Student: The target is a SnoaL-like domain-containing protein from Nocardia, with this sequence: MWDGDLALAEQIMAPEFTLRYAQPGADLYDDIHDPATFAAAIDKFRTERPGLRFSTQGQPVVEMTAARTGIVARPYGARVVDATGAVVRDISGTDILRFEDGRIVEVWSVSGGLAGRSFYA

The starting nanobody is: QVQLQESGGGLVQAGGSLRLSCAASGSTSRIIGYGWYRQAPGKEREFVAAIYSGDITEYADSVKGRFTISRDNAKNTVYLQMNSLKPEDTAVYYCAVSLNPFGIVDYWGQGTQVTVSS

The two are predicted to dock like this:
Amino acid sequence: MWDGDLALAEQIMAPEFTLRYAQPGADLYDDIHDPATFAAAIDKFRTERPGLRFSTQGQPVVEMTAARTGIVARPYGARVVDATGAVVRDISGTDILRFEDGRIVEVWSVSGGLAGRSFYA
Amino acid sequence: QVQLQESGGGLVQAGGSLRLSCAASGSTSRIIGYGWYRQAPGKEREFVAAIYSGDITEYADSVKGRFTISRDNAKNTVYLQMNSLKPEDTAVYYCAVSLNPFGIVDYWGQGTQVTVSS
């Protein structure tokens, strides 16, 4: 989703959902509850940071119950390259996604912040 | 858009102290965190210290107990007090700000040189 497929956000997010980012100042995202607003925020974020790339890392932890309802924990990486191609930032984090009927209704997200590092550093 | 200007660098003998300042201007209301990073010749830029709202702080292990990060919200300024300086602390020190929940640096300062002589 953060990799720039904004139409996907509207397909996989519930019509109303909750974002829970654990970093200080991340309360700016607390008012985002719908896919269209979230997609716009993602687009602005990525447009402002053209050297940023997200990737999945490791294996997810999946606990599904019924009707495509459950919880997925998904480790990720974020890497920034500068104009010369040098890696200037390489960090990891984890998202926990709660699904109802195949759509994301709640997200917990955390990274190491400014002190953060990659899981594979 | 945020502009950052570092000051306070210079030459100091080992065991001495310096205080770095970083003044932020522009669209500062959305700053989530301030950081200090440093880069020695031939090395990658490395994390030194960060401060977030509520005065929550983080430090690299190599500087814990010697360096203190602080801020003055009225002046939009962050400080790095560096005590018990060692030759290995010699580097260009950069102020950084993040406007995002991932801790990715959005704006860097120009850097200020710190040189610690033996």
């Amino acid at each position: 989703m953060w990799d720039g497929d904004l139409a996907l956000a509207e397909q996989i997010m519930a019509p109303e959902f909750t974002l829970r980012y654990a970093q200080p100042g991340a309360d700016l995202y607390d008012d985002i509850h719908d896919p269209a607003t979230f997609a716009a925020a993602i687009d602005k974020f990525r447009t402002e940071r053209p050297g940023l790339r997200f990737s999945t890392q490791g294996q997810p932890v999946v606990e599904m119950t019924a009707a495509r309802t459950g919880i997925v924990a998904r480790p990720y990486g974020a890497r920034v390259v500068d104009a010369t191609g040098a890696v200037v930032r390489d960090i990891s984090g984890t998202d926990i996604l709660r699904f109802e009927d195949g759509r994301i209704v709640e997200v917990w997200s955390v990274s190491g912040g400014l002190a953060g590092r990659s899981f594979y550093a | 858009q945020v502009q950052l200007q570092e000051s306070g660098g210079g030459l100091v003998q080992a065991g001495g102290s310096l205080r770095l300042s970083c003044a932020a201007s522009g669209s500062t209301s959305r700053i989530i965190g301030y950081g200090w990073y440093r880069q020695a010749p031939g090395k990658e830029r490395e994390f030194v210290a960060a401060i977030y709202s509520g005065d929550i702080t983080e430090y690299a292990d190599s500087v814990k107990g010697r360096f203190t990060i602080s801020r003055d919200n009225a002046k939009n300024t962050v400080y790095l007090q560096m005590n018990s300086l060692k030759p290995e602390d010699t580097a260009v020190y950069y102020c950084a700000v993040s406007l995002n929940p991932f801790g990715i640096v959005d704006y860097w300062g120009q850097g200020t040189q710190v040189t610690v002589s033996s």

Tutor: All structures and binding effects here are computed predictions, not experimental measurements.

Student: Numbering sequentially along each chain, what happens when the binder's Asp106, in CDR3, changes to Phe?

Tutor: The mutant is predicted to bind more tightly and becomes the running best. Asp106 forms a salt bridge with the target's Arg49. Phe gives that up, but hydrogen-bonds to Arg49 through its backbone and lies against the target's Phe45, Glu48, Arg49 and Leu52. Charged residues have greasy stems too, and covering this broad surface seems worth more than the ion pair.

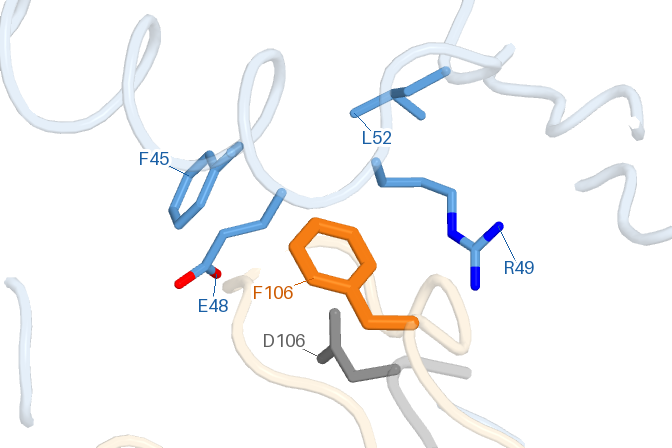
Asp106 to Phe beside Phe45, Glu48, Arg49 and Leu52, with the old side chain gray, the new one orange and target residues blue. The close-ups each come from a single predicted structure, whose polar contacts are dashed; the discussion ignores those that don't recur across predictions.

Student: What about Ser98 to Ala with Ile104 to Phe, both in CDR3?

Tutor: The calculation disfavors the pair. Ala98 touches the target's Leu114, as Ser did. Phe104 keeps Ile's contacts with the target's Leu52, Ala78 and Ile91 and adds Phe54, but the binder's Phe102 loses Phe54 and Tyr76. The two rings may compete for space, though neither change is tested alone.

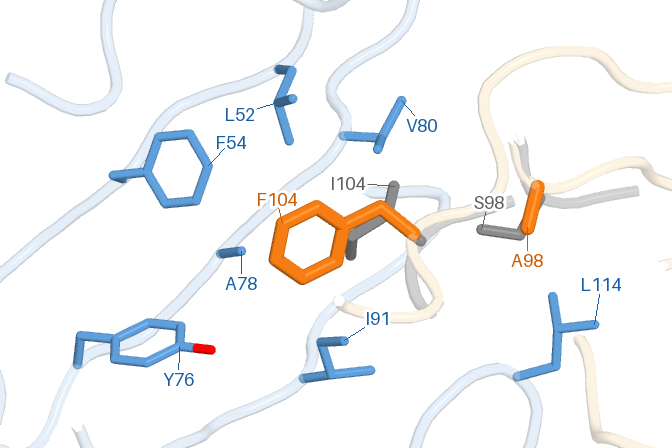
Ser98 to Ala and Ile104 to Phe, with target residues including Leu52, Phe54, Ile91 and Leu114.

Student: And Gly33 to Trp in CDR1, with Tyr107 to Lys in CDR3?

Tutor: The predicted effect is strongly negative, and no reliable bound structure emerges. Gly33 only grazes the target's Leu114, and Tyr107 its Glu48 and Arg49. Trp may not fit where glycine sits, but there are no new contacts to check that against.

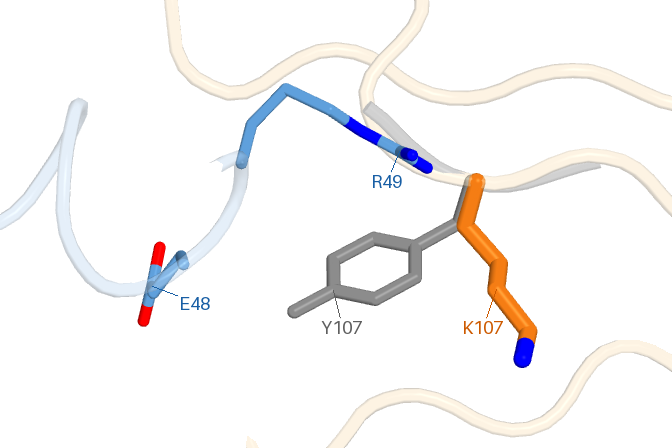
Tyr107 to Lys, overlaid on the earlier pose near the target's Glu48 and Arg49.

Student: What does Tyr107 to Asn do by itself?

Tutor: It is expected to reduce affinity. Tyr's light touch on the target's Glu48 and Arg49 gives way to no consistent contact, and the binder's Pro101 loses the target's Phe45, although contacts appear elsewhere. The ring may help position CDR3.

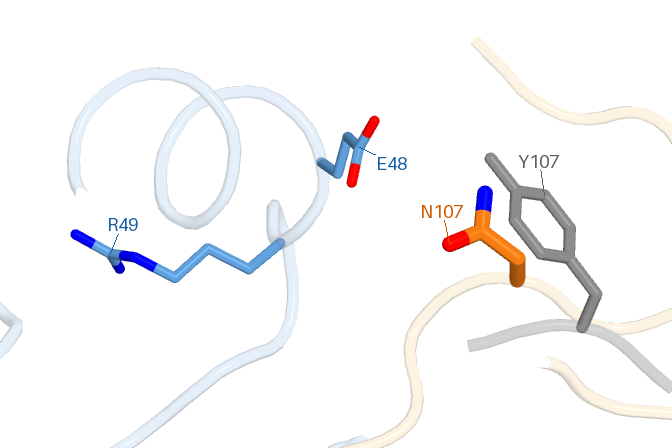
Tyr107 to Asn beside the target's Glu48 and Arg49.

Student: How does Arg30 to Ser, in CDR1, fare?

Tutor: It is predicted to destabilize the complex. Arg30 rests against the target's Lys44, despite their like charges, and forms a salt bridge with Glu48. Ser offers just a hydrogen bond to Lys44, and the binder's Phe106 loses the target's Leu52. In this design, that appears to be a poor exchange.

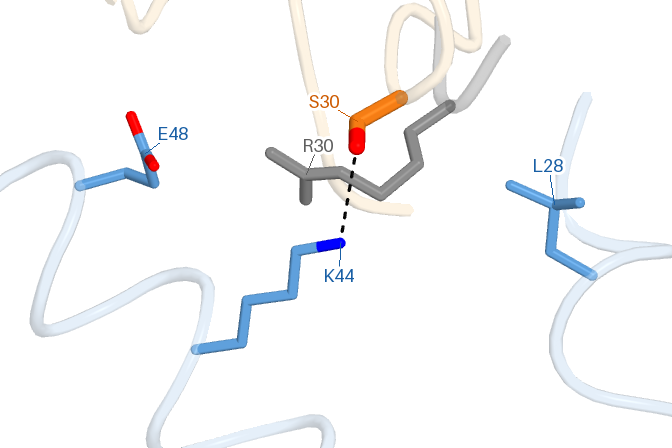
Arg30 to Ser with the target's Leu28, Lys44 and Glu48.

Student: Suppose Ile104 changes to Thr and Tyr107 to Arg.

Tutor: That mutant is strongly disfavored by the calculation, with no dependable placement on the target. Thr would bring a hydroxyl to the target's nonpolar Leu52, Ala78 and Ile91, while Arg would put positive charge near its Arg49 as well as Glu48. Either could contribute.

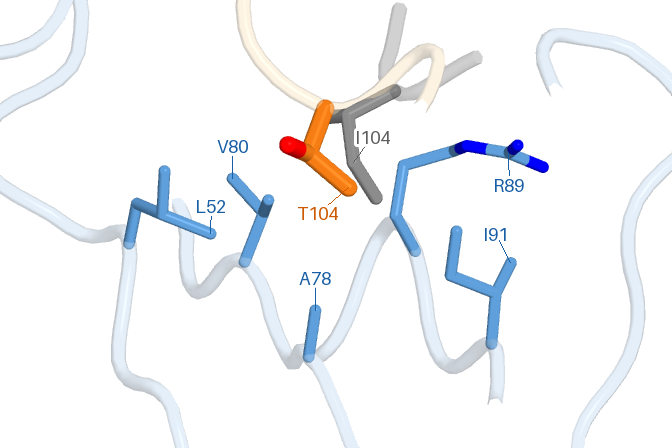
Ile104 to Thr among target residues including Leu52, Ala78 and Ile91.

Student: What comes of Phe102 to Arg with Gly103 to Met, in CDR3?

Tutor: Together they are predicted to stabilize the complex greatly, giving a new running best. Phe102 contacts the target's Trp2, Phe54 and Tyr76. Arg keeps Tyr76 and a backbone hydrogen bond to Ser111, and adds a salt bridge with Asp95, on a target strand. Where Gly103 made only glancing contacts, Met lies against the target's loop residues Gln23, Gly25, Gly113 and Leu114. Pairing a charge in an aromatic pocket and filling space between loops could both help, so they share the credit.

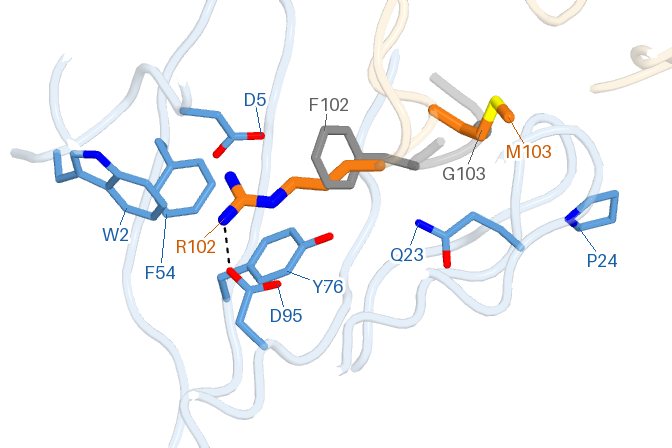
Phe102 to Arg and Gly103 to Met, with target residues including Gln23, Phe54, Tyr76 and Asp95.

Student: Back in CDR1, what about Tyr34 to Leu with Gly35 to Ser?

Tutor: Predicted binding is far weaker, and the model cannot settle on a complex. Both original residues merely brush the target's Leu114, so their contacts explain little. They may matter for the nanobody's own shape.

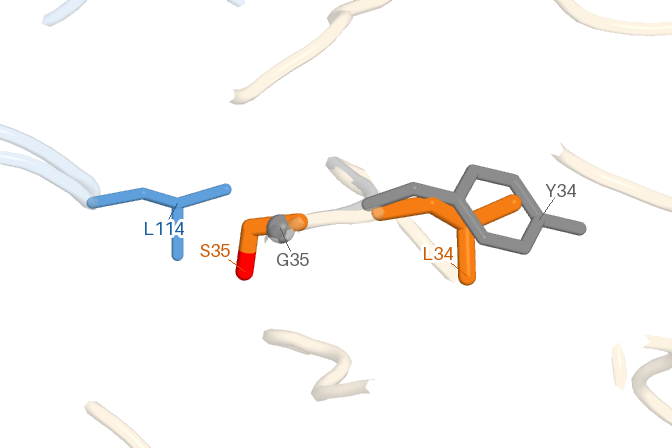
Tyr34 to Leu and Gly35 to Ser, overlaid on the earlier pose beside the target's Leu114.

Student: And Ile32 to Leu in CDR1, with Tyr52 to Asn in CDR2?

Tutor: These are expected to reduce affinity sharply, and they leave the bound arrangement uncertain. Ile32 sits against the target's Leu28 and Tyr29. Tyr52 spans its Pro24, Gly25 and Leu114 and hydrogen-bonds to the Leu114 backbone. Asn probably cannot bridge those loops, but Leu32 may play a part too.

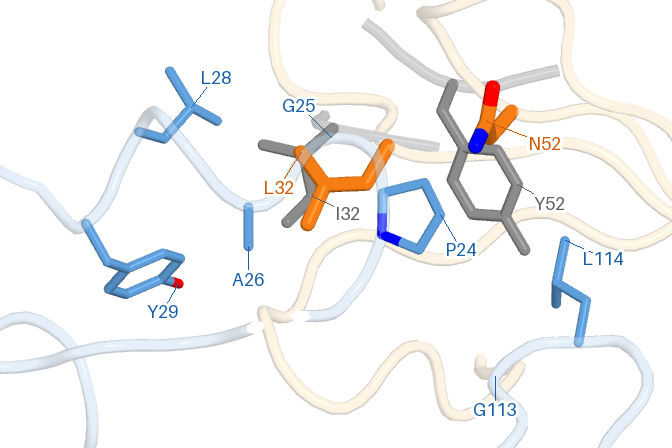
Ile32 to Leu and Tyr52 to Asn, with target residues including Pro24, Leu28, Tyr29 and Leu114.

Student: What is the effect of Arg30 to Val?

Tutor: The predicted effect is negative. In the running best, Arg30 now hydrogen-bonds to the backbone of the target's Ile42. Val cannot do that with its side chain and leans on Lys44 instead, while the binder's Tyr107 loses a hydrogen bond to the target's Asp43. Other contacts form, so the cause is unclear.

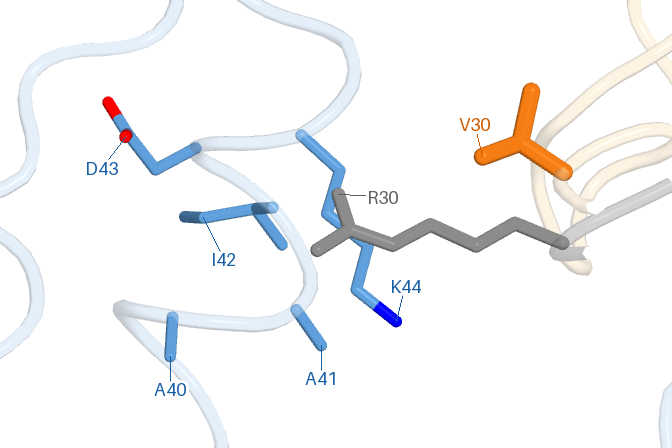
Arg30 to Val beside the target's stretch from Ala40 to Lys44.

Student: How about Gly33 to Arg with Pro101 to Thr, in CDR1 and CDR3?

Tutor: The calculation strongly disfavors them and finds no convincing complex. Pro101 nestles against the target's Tyr21 and Tyr29, with a backbone hydrogen bond to Gln23. Proline suits aromatic faces and stiffens a loop, so Thr may sacrifice both benefits. Arg could also crowd the space at position 33.

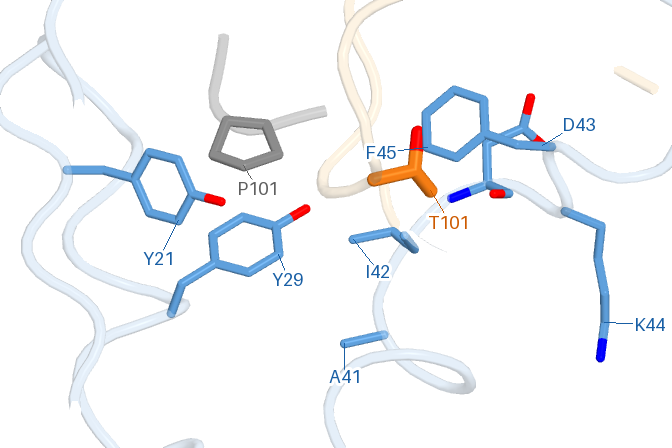
Pro101 to Thr, overlaid on the earlier pose near target residues including Tyr21 and Tyr29.

Student: What if Pro101 changes to Leu and Tyr52 to Asp?

Tutor: The mutant is predicted to bind much more weakly, again without a trustworthy structure. Leu is nonpolar but lacks proline's constraint, and Asp would put a short, charged side chain by the target's Pro24 and Leu114. The two effects cannot be separated.

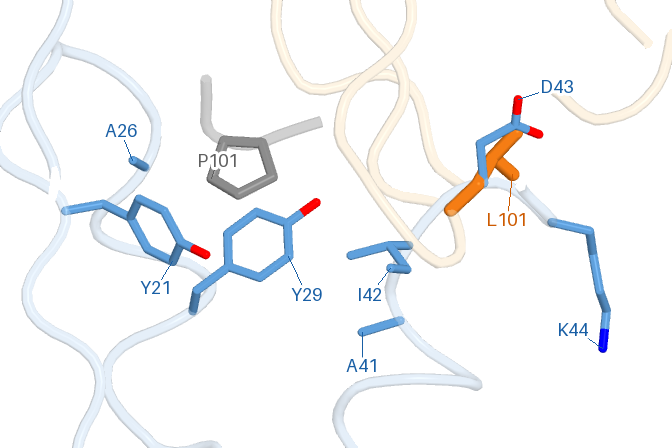
Pro101 to Leu, overlaid on the earlier pose near target residues including Tyr21, Ala26 and Tyr29.

Student: And Glu58 to Lys in CDR2, with Ile104 to Gly?

Tutor: That is predicted to destabilize the complex severely, with no clear binding mode. Glu58 touches the target's Ala115, and Ile104 its Ala78. Gly could leave a nonpolar hollow empty and loosen CDR3, though the charge reversal may also count.

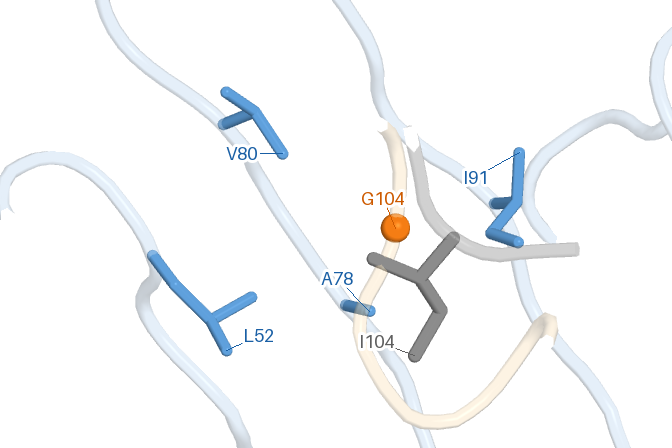
Ile104 to Gly, overlaid on the earlier pose among the target's Leu52, Ala78, Val80 and Ile91.

Student: What about Arg30 to Gly with Ile32 to Asn?

Tutor: The pair is expected to enhance affinity and is carried forward as the running best. Gly30 gives up Arg's hydrogen bond to the target's Ile42 and only skims Leu28 and Tyr29. Asn32 keeps Ile's contact with Leu28, loses Tyr29 and hydrogen-bonds to the target's Gly25 backbone. The binder's Ser53 also gains a hydrogen bond to the target's Asp27. Perhaps a more flexible CDR1 lets these polar groups meet. Arg30 is evidently replaceable in this combination, but neither change is isolated.

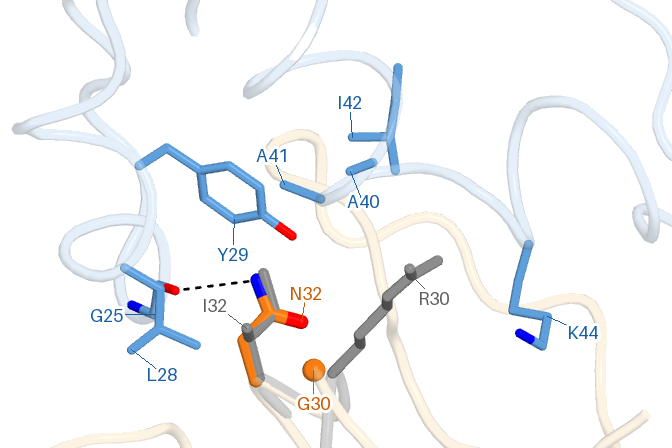
Arg30 to Gly and Ile32 to Asn, with target residues including Gly25, Leu28 and Tyr29.

Student: What happens if Phe106 goes back to Asp?

Tutor: Predicted binding weakens. Phe covers the target's Phe45, Glu48, Arg49 and Pro50, whereas Asp holds only Arg49. The binder's Asn32 and Ser53 also lose their hydrogen bonds to the target's Gly25 and Asp27. The ring is thus preferred in two different backgrounds, probably for the surface it covers.

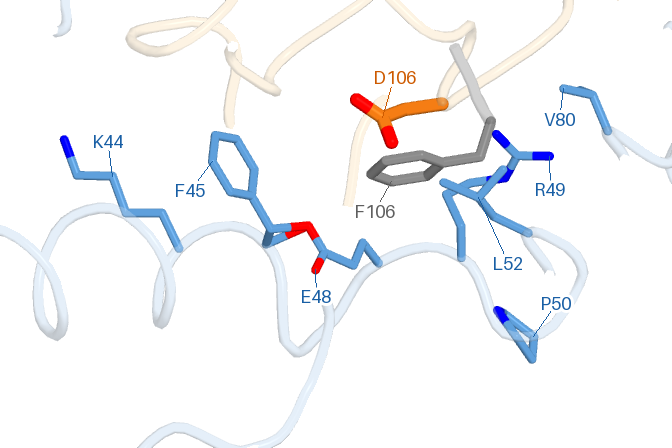
Phe106 to Asp, with target residues including Phe45, Glu48, Arg49 and Pro50.

Student: And Gly33 to Ile with Pro101 to Asn?

Tutor: The predicted effect is very negative, with no credible docking. Ile adds bulk near the target's Leu114, and Asn removes the ring that meets its Tyr21 and Tyr29. Every mutant altering position 33 or 101 so far has fared this way, though always with a second change.

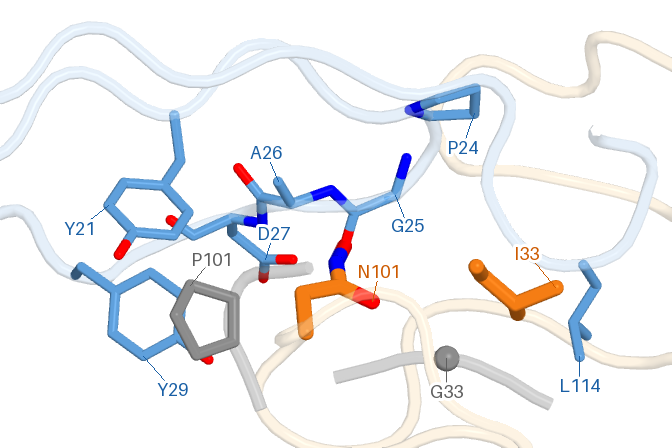
Gly33 to Ile and Pro101 to Asn, with target residues including Tyr21, Tyr29 and Leu114.

Student: What does Met103 to Asn do alongside Phe106 to Asp?

Tutor: This combination is disfavored by the calculation. Asn103 keeps the target's Gly113 and hydrogen-bonds to the backbones of Pro24 and Leu114, but loses Met's packing against Gln23, Gly25 and Leu114. Asp106 forms a salt bridge with the target's Arg49 in place of Phe's wider coverage. Since Asp106 is unfavorable alone, Asn103's own effect remains unknown.

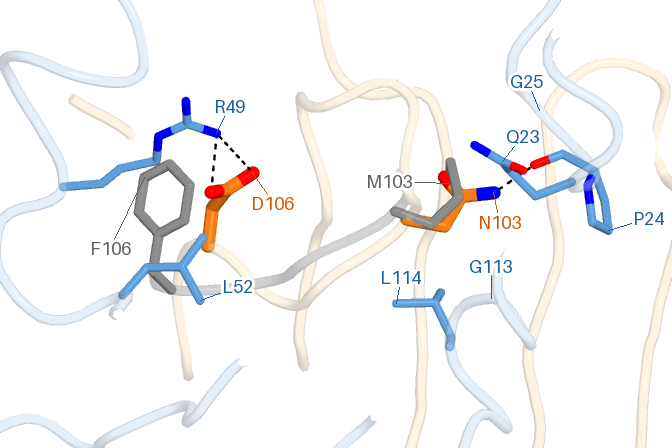
Met103 to Asn and Phe106 to Asp, with target residues including Pro24, Arg49 and Leu114.

Student: How does Val105 to Glu, in CDR3, turn out?

Tutor: It is expected to reduce affinity greatly. Val105 rests on the target's Arg89. Glu instead meets Phe45, Arg46 and Leu52, forming a salt bridge with Arg46. Meanwhile the binder's Tyr37, Asn32 and Ser53 lose the target's Arg89, Leu28 and Asp27, respectively. The charge may pull the loop out of place, at a cost the salt bridge cannot repay.

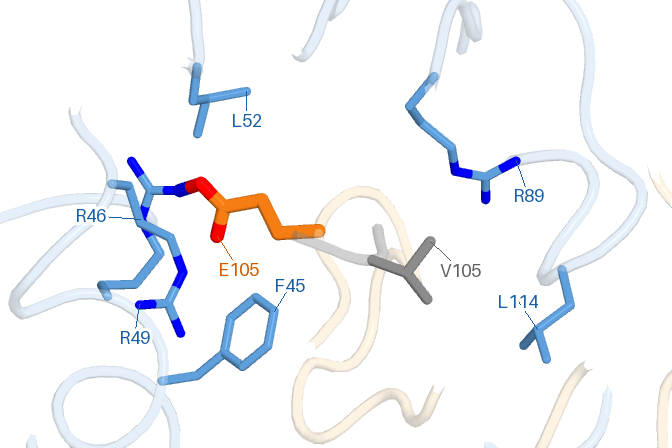
Val105 to Glu, with target residues including Phe45, Arg46, Leu52 and Arg89.

Student: Which design is best overall?

Tutor: The one combining Asp106 to Phe, Phe102 to Arg, Gly103 to Met, Arg30 to Gly and Ile32 to Asn. It is predicted to bind far more tightly than the start, with a confidently modelled interface. Its sequence is: QVQLQESGGGLVQAGGSLRLSCAASGSTSGINGYGWYRQAPGKEREFVAAIYSGDITEYADSVKGRFTISRDNAKNTVYLQMNSLKPEDTAVYYCAVSLNPRMIVFYWGQGTQVTVSS

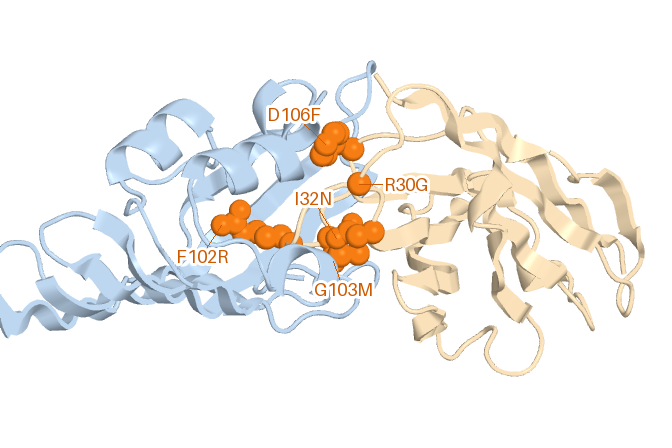
The final complex, with the target pale blue, the binder pale orange and side chains that differ from the start as orange spheres.

Student: So what does this target want from a binder?

Tutor: The predictions favor an interface carried mainly by CDR3. Single changes support an aromatic ring at binder position 106 over the target's Phe45 and Arg49, nonpolar Val105 against its Arg89, and Tyr107 near its Glu48. Paired changes support Arg102 reaching the target's Asp95 with Met103 between its loops, and Gly30 with Asn32 by its Gly25.

Less directly, they favor keeping Pro101 against the target's Tyr21 and Tyr29, aliphatic Ile104 by its Leu52 and Ala78, and Tyr52 across its Pro24 and Leu114. They argue against bulk at binder position 33, replacing Tyr34 and Gly35 together, and acidic side chains at 105 or 106, where even a salt bridge does not make up for the predicted loss.